The target is a universal stress protein from Haloferacales.

Target sequence: MSYSILIPVDWSPKSRAAIDHVGAHFPDAAITLLYVINPQIEYSRSLSYPGYTTDAEFKSEADKAERVLEMAFERATDAGFTAIAETVKGLPSKEIVQFAENNDIDHIVMGSHGREGLSRFLLGSTAEEVLRRSPAPVTVVR

Starting nanobody, numbered sequentially along the chain: QVQLVETGGGLVQPGGSLRLSCTASGFTFEGTTVTWYRQAPGKQRELVAVIYRDDDRTNYTDSVRGRFTISRDNTKNMVYLQMNSLKPEDTAVYYCNVLWGISWGQGTQVTVSS

Co-folded model of the target and the binder:
């Protein structure tokens, strides 16, 4: 079995940096790009109508995953590798750690934070939690 | 309920051809990026081909480029993988999926044997 790397991805530039890092340093790894759908809903009276809520949430969640993972696939191609795409639903740090555990991931490579505007010296809350709880080595790319 | 079913595998001699089909239930392939993966015994699953949602751009892993063609027929709600010039190294279970993640199906076995 090849050395397995998990790359959690989102909309941020740091996700692309993580992909580039893996392409430059791990040319033979088996790579999984993971998008975590966060089920937070700030604005939905549709939650009181299960059938209505279910349909609307599914389309939105699928569209978000599609867009992020398409970007990640294109970036991986530019970096010289291919990967498997996976999507899970839940709290990002928890799902990343759980995925790594359940799939015997050898190494997590991820961005330092998920949004622009953070200091380059600050970790985002997801990266911090993953570093603390990961069952495998973690590389955080700045 | 959303599902994908792969069909069209079989036993074929080197140099032969097969066409795999991916059928969706619970959604339509129009506007959806669809991937084919394969998994040989004792190996991890690997990407074979992708067809992107908006412009039907395609991409392939290097080992199949020029031999395999991914395509979509929105009128039948199907995605295909045409496999030509098959080699023993292509022996694997083949799976289709979408980027937003559906539980993997059973796949379809392709065996290339002389």
């Amino acid at each position: 079995m090849s050395y397995s790397i998990l790359i959690p991805v989102d909309w941020s530039p740091k996700s692309r940096a993580a992909i580039d890092h893996v392409g430059a340093h791990f040319p033979d790894a088996a790579i999984t790009l993971l998008y975590v759908i966060n089920p937070q809903i700030e604005y939905s009276r549709s939650l009181s109508y299960p059938g209505y809520t279910t349909d609307a949430e599914f389309k939105s969640e699928a569209d978000k995953a599609e867009r992020v993972l398409e970007m990640a696939f294109e970036r991986a191609t530019d970096a010289g590798f291919t990967a498997i795409a996976e999507t899970v639903k839940g709290l990002p740090s928890k799902e990343i750690v759980q995925f790594a555990e359940n799939n015997d991931i050898d190494h997590i490579v991820m961005g330092s934070h998920g949004r622009e505007g953070l200091s380059r010296f600050l970790l985002g809350s997801t990266a911090e939690e993953v570093l603390r709880r990961s069952p495998a080595p973690v590389t955080v790319v700045r | 309920q959303v599902q994908l079913v792969e069909t069209g595998g079989g036993l074929v001699q080197p140099g032969g051809s097969l066409r795999l089909s991916c059928t969706a239930s619970g959604f339509t392939f129009e506007g959806t990026t669809v991937t084919w993966y394969r998994q040989a015994p004792g190996k991890q699953r690997e990407l074979v081909a992708v067809i992107y949602r908006d412009d039907d751009r395609t991409n392939y892993t290097d080992s199949v480029r020029g031999r395999f063609t991914i395509s979509r027929d929105n009128t039948k709600n199907m995605v295909y993988l045409q496999m030509n010039s098959l080699k023993p190294e292509d022996t694997a279970v083949y799976y289709c999926n979408v980027l937003w993640g559906i539980s993997w199906g059973q796949g379809t076995q392709v065996t290339v044997s002389s």

All structures and effects reported here were computed rather than measured.

## Leucine at 53

With leucine in place of Arg53, in the binder's CDR2, the predicted grip on the target loosened greatly. The arginine had formed salt bridges with target Asp63 and Glu70 and rested against Glu66, although it lay near the like-charged Arg67. The mutant could not be placed reliably. A hydrocarbon side chain probably had little to offer this largely acidic stretch of helix.

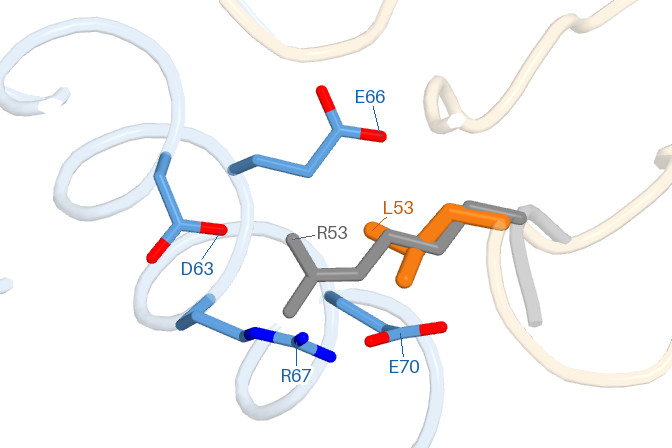
Leucine (orange) in place of binder Arg53 (gray), with target Asp63, Glu66, Arg67 and Glu70 (blue). In every panel, a dashed line is a polar contact in that particular model; the text follows the consensus of the predictions, so the two can differ.

## Lysine at 99

Lysine in place of Leu99, in CDR3, brought a predicted loss of affinity relative to the starting design. The leucine had lain against target Glu66, Leu69, Glu70 and Phe73, with its backbone hydrogen-bonded to Thr87. No dependable complex emerged for the mutant. Despite the nearby glutamates, the site seemed to favor nonpolar contact over a positive charge.

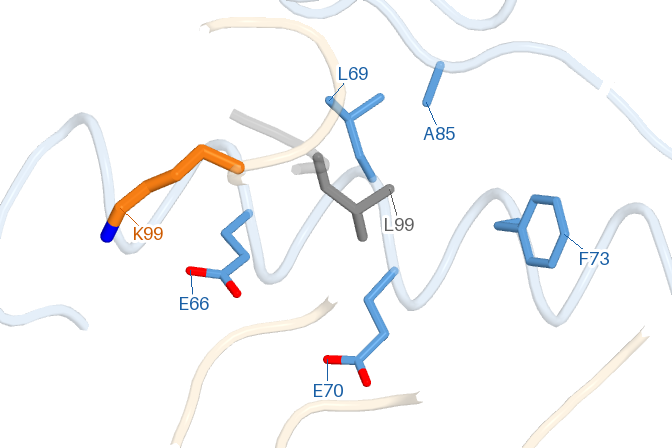
Lysine in place of binder Leu99, with target Glu66, Leu69, Glu70, Phe73 and Ala85.

## Phenylalanine at 99

Phenylalanine in place of Leu99 was predicted to make the binder stick more tightly. The ring kept all the leucine's contacts and also reached target Ala85, suggesting that it filled the site more completely. Elsewhere, binder Leu47 met target Phe73, and target Glu70 gained a salt bridge with binder Arg57 while losing a hydrogen bond to binder Thr33. This mutant became the current lead.

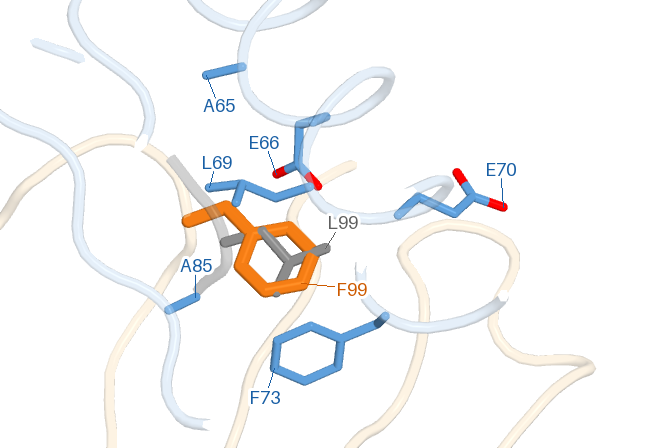
Phenylalanine in place of binder Leu99, with target Ala65, Glu66, Leu69, Glu70, Phe73 and Ala85.

## Tyrosine at 99

When the current lead received tyrosine in place of Phe99, predicted binding declined sharply, and the mutant's position on the target was uncertain. The only chemical difference was a hydroxyl. With the ring already lodged against target Leu69, Phe73 and Ala85, that group may have lacked either room or a hydrogen-bonding partner. Phenylalanine was retained.

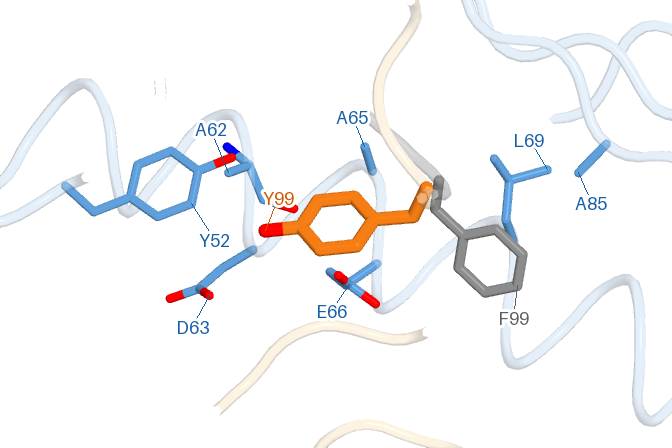
Tyrosine in place of binder Phe99, laid onto the earlier design's pose, with target residues including Ala62, Ala65, Glu66, Leu69 and Ala85.

## Tryptophan at 57

Modelled with tryptophan in place of Arg57, in CDR2, the nanobody appeared a far weaker binder. The arginine had formed salt bridges with target Glu70 and Glu74, one helical turn apart. No trustworthy arrangement was found for the mutant, whose bulky, neutral indole was presumably a poor partner for two carboxylates.

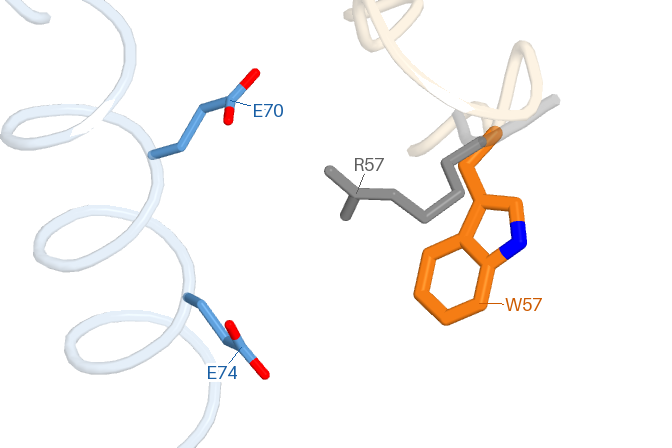
Tryptophan in place of binder Arg57, with target Glu70 and Glu74.

## Phenylalanine at 52

With phenylalanine in place of Tyr52, in CDR2, the computed grip loosened. Both rings rested on target Glu70, and the mutant even added a contact between binder Gln44 and target Met1. The contacts therefore did not explain the loss, though a hydroxyl may have suited these polar surroundings better than a bare ring.

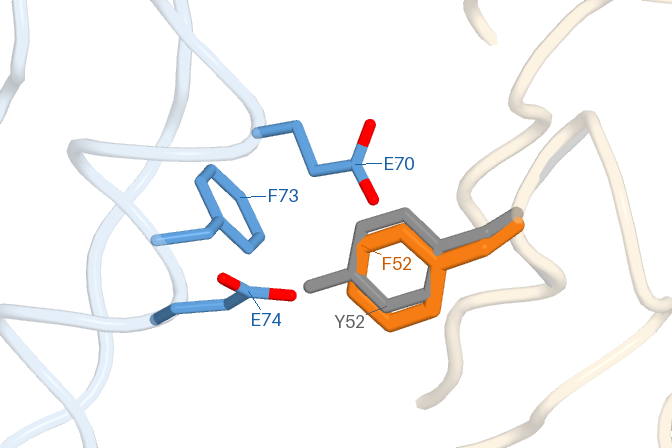
Phenylalanine in place of binder Tyr52, with target Glu70, Phe73 and Glu74.

## Tyrosine at 53

Tyrosine in place of Arg53 caused a large drop in predicted affinity. In the current lead, the arginine paired with target Asp63 and leaned on Glu66; the mutant had no reliable binding geometry. Tyrosine can donate a hydrogen bond, but its rigid, uncharged ring apparently could not stand in for a flexible, cationic side chain.

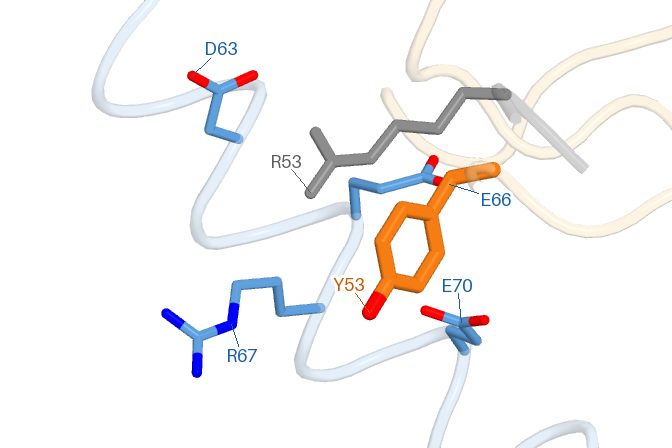
Tyrosine in place of binder Arg53, with target Asp63, Glu66, Arg67 and Glu70.

## Methionine at 33

Methionine in place of Thr33, in CDR1, was expected to make the binder stick much less tightly. The threonine had hydrogen-bonded to target Glu66 through both backbone and side chain. The mutant could not be positioned with confidence. Methionine lacks the hydroxyl, and its greater length may also have disturbed the close approach needed for the backbone bond.

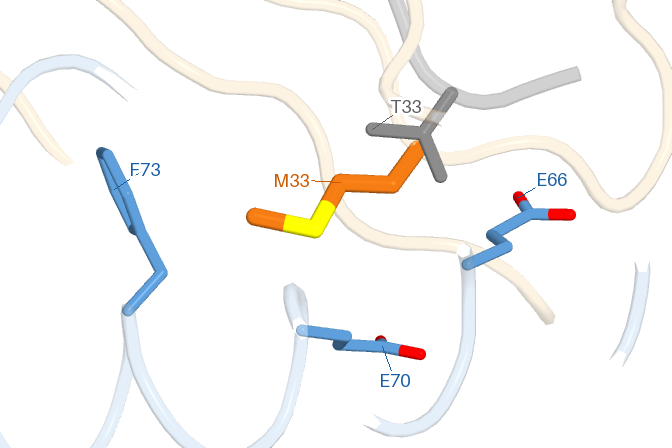
Methionine in place of binder Thr33, with target Glu66, Glu70 and Phe73.

## Leucine at 100

On introducing leucine in place of Trp100, in CDR3, modelled binding fell steeply. The indole had covered target Ala62 and Glu66, whereas leucine reached only Glu66. New contacts elsewhere, of binder Val50, Tyr52 and Trp104 with target Phe73, Glu74 and Ile84 respectively, did not compensate. The breadth of the ring seemed to matter more than hydrophobicity alone.

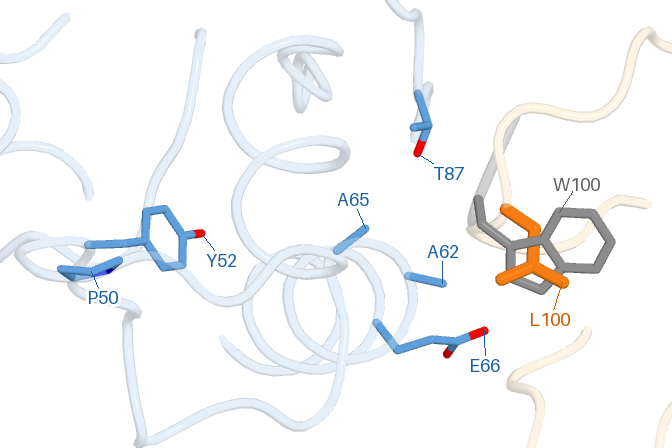
Leucine in place of binder Trp100, with target residues including Ala62, Ala65, Glu66 and Thr87.

## Threonine at 101

With threonine in place of Gly101, in CDR3, the nanobody was predicted to be a stronger binder. Both residues merely grazed target Thr87, so direct contact did not account for the gain. Farther away, binder Gln44 settled against target Met1 and Ser2, while binder Arg53 drew near the like-charged target Arg67. Threonine restricts a backbone more than glycine does and may have steadied the loop. This mutant, carrying Phe99 and Thr101, became the current lead.

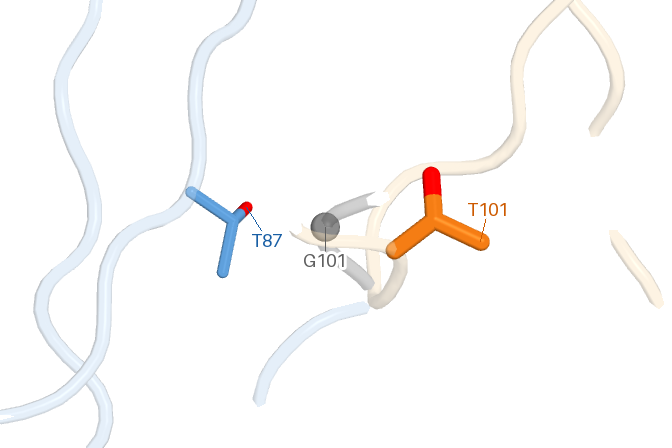
Threonine in place of binder Gly101, with target Thr87.

## Valine at 52

With valine in place of Tyr52, the predicted hold on the target slackened greatly. In the current lead, the tyrosine spanned target Glu70, Phe73 and Glu74, but valine only brushed Glu70. Binder Thr35 also parted from target Phe73, and binder Gln44 lost its packing against target Ser2 and Ala30. The short side chain probably left a gap over the helix.

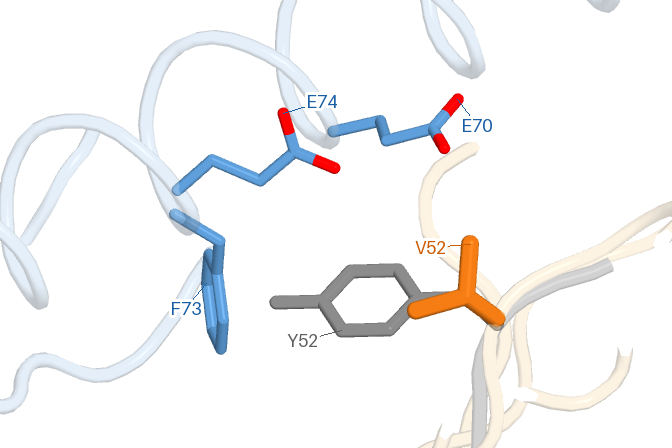
Valine in place of binder Tyr52, with target Glu70, Phe73 and Glu74.

## Phenylalanine at 52, with Thr101

Phenylalanine in place of Tyr52, this time in the Thr101 background, lowered the computed affinity relative to the current lead. The ring still touched target Glu70 and Phe73 but no longer reached Glu74. It cost less than valine had, consistent with the ring supplying much of the fit and the hydroxyl extending it toward the acidic edge.

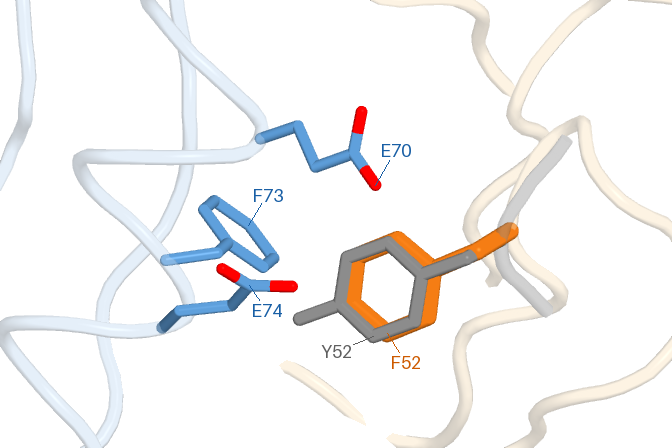
Phenylalanine in place of Tyr52 in the Thr101 binder, with target Glu70, Phe73 and Glu74.

## Glutamine at 99

Glutamine in place of Phe99 left the binder sticking far less tightly in the prediction. The ring had been enclosed by target Glu66, Leu69, Glu70, Phe73 and Ala85, and without it no credible complex was obtained. As with lysine and tyrosine, the likely difficulty was a polar group in a site lined by nonpolar side chains and the carbon stems of glutamates.

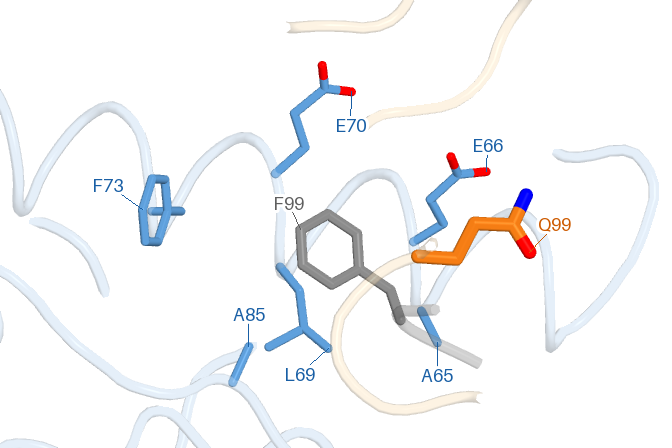
Glutamine in place of binder Phe99, with target Ala65, Glu66, Leu69, Glu70, Phe73 and Ala85.

## Arginine at 52

When the current lead was given arginine in place of Tyr52, predicted binding declined severely. The arginine formed salt bridges with target Glu70 and Glu74, and binder Thr33 gained a hydrogen bond to Glu70. However, both this position and binder Thr35 lost contact with target Phe73, and binder Arg57 lost its bridge to Glu70. The new charge appeared to compete with an existing one while giving up aromatic packing.

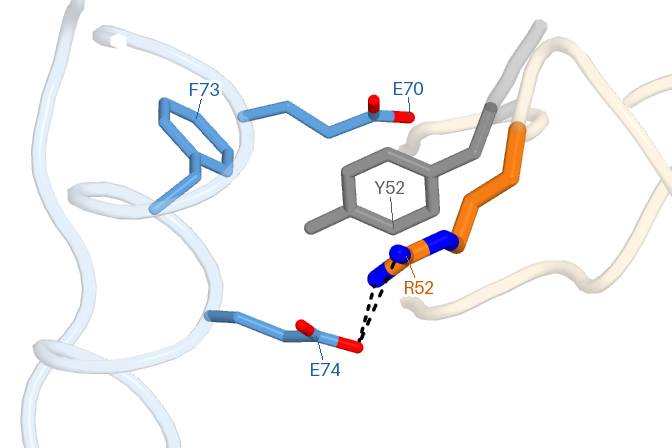
Arginine in place of binder Tyr52, with target Glu70, Phe73 and Glu74.

## Arginine at 31

Modelled with arginine in place of Gly31, in CDR1, the nanobody seemed to bind about as well as before. Neither residue made more than glancing contact with target Glu66, and no salt bridge formed. Binder Asp54 no longer lay near the like-charged target Glu70, but this brought no evident benefit. The position seemed too peripheral to matter, and the substitution was not kept.

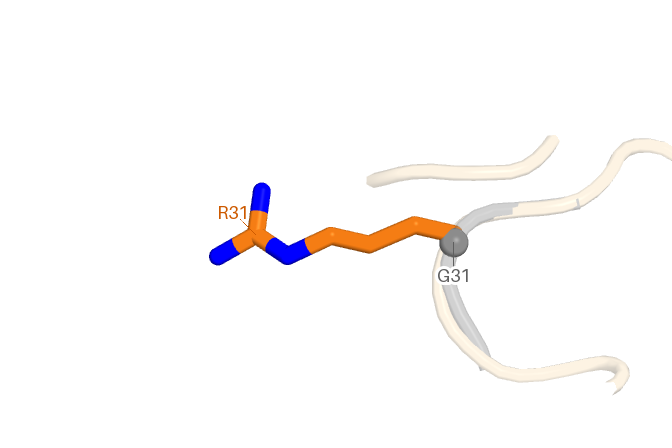
Arginine in place of binder Gly31, with no target residue close enough to be drawn.

## Glutamine at 53

With glutamine in place of Arg53, the modelled grip weakened. Glutamine stayed against target Glu66 and hydrogen-bonded to Glu70, but the salt bridge to Asp63 was gone. The penalty was milder than those seen earlier with leucine and tyrosine, suggesting that a flexible polar side chain could fill part of the role, while the charge was worth having even beside target Arg67.

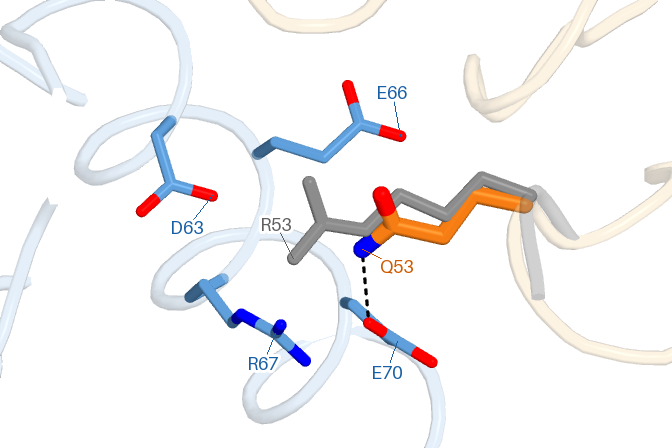
Glutamine in place of binder Arg53, with target Asp63, Glu66, Arg67 and Glu70.

## Tyrosine at 57

Tyrosine in place of Arg57 produced a large predicted loss of affinity. The salt bridges to target Glu70 and Glu74 disappeared, and the ring found no lasting contact. Binder Arg53 also lost its bridge to target Asp63, so the disturbance appeared to spread along CDR2.

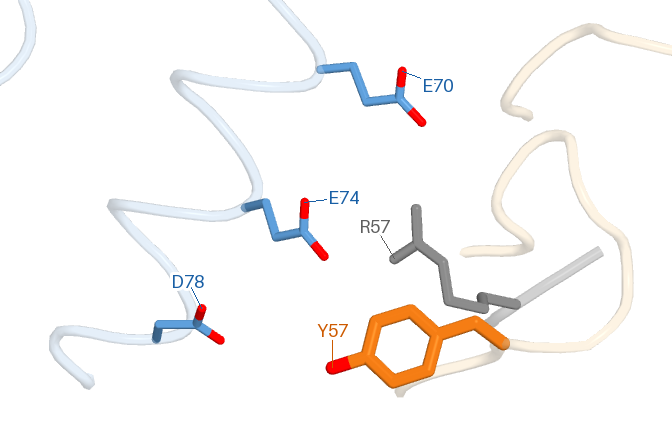
Tyrosine in place of binder Arg57, with target Glu70, Glu74 and Asp78.

## Serine at 57

Serine in place of Arg57 was predicted to make the binder stick less tightly. It made no sustained contact with the target, forfeiting both salt bridges, and binder Gln44 slipped off target Ala30. Yet it cost less than tryptophan or tyrosine had. Losing the charge probably explained the shared penalty, with aromatic bulk adding to it.

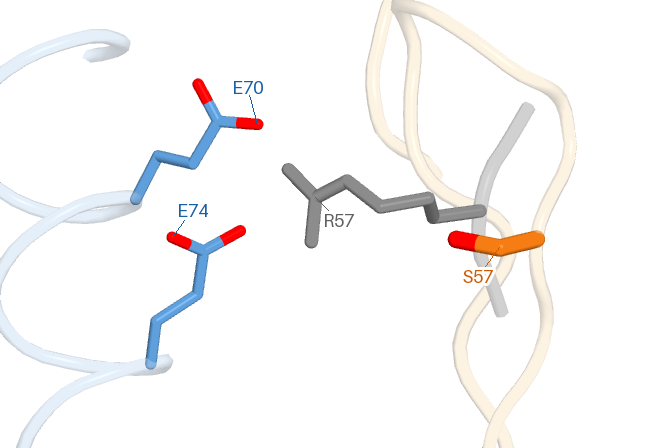
Serine in place of binder Arg57, with target Glu70 and Glu74.

## The resulting design

The best design carried phenylalanine in place of Leu99 and threonine in place of Gly101. Its interface was modelled with confidence, and its predicted binding was far better than that of the starting nanobody.

Final sequence: QVQLVETGGGLVQPGGSLRLSCTASGFTFEGTTVTWYRQAPGKQRELVAVIYRDDDRTNYTDSVRGRFTISRDNTKNMVYLQMNSLKPEDTAVYYCNVFWTISWGQGTQVTVSS

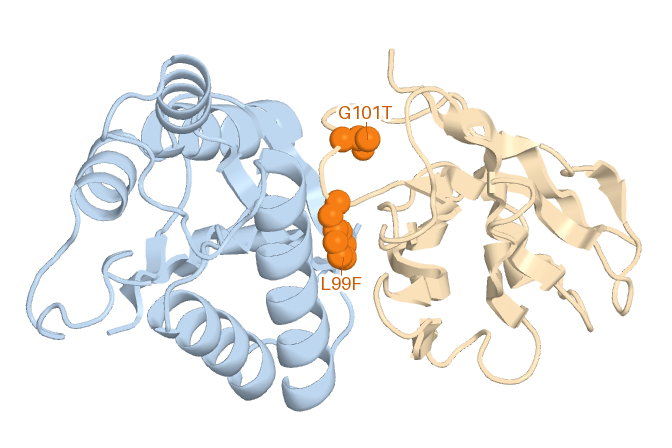
The final complex, with the target pale blue, the binder pale orange and the substituted Phe99 and Thr101 side chains as orange spheres.

## What the predictions favored

The predictions favored nonpolar packing on the target's helix, flanked by partners for its acidic side chains. At binder position 99, phenylalanine best suited the site formed by target Leu69, Phe73, Ala85 and the neighboring glutamates. Tryptophan was preferred at 100, over target Ala62 and Glu66, and tyrosine at 52, across target Glu70, Phe73 and Glu74. Threonine was favored over glycine at 101, possibly through loop shape.

Around this core, the models favored arginine at binder position 53 for target Asp63, arginine at 57 for target Glu70 and Glu74, and a small hydrogen-bonding threonine at 33 for target Glu66. Binder Tyr37, Gln44 and Trp104 extended the interface to target Ile84, Ala85, Glu86 and the N-terminus, but were never varied.

The predictions argued against polar groups at 99, trimming the aromatics at 52 and 100, lengthening 33, and neutralizing either arginine, especially with a bulky hydrophobic residue. Added positive charge was no general answer to this acidic surface: it was neutral in effect at 31 and unfavorable at 52 and 99, where it replaced a side chain that had packed against target Phe73.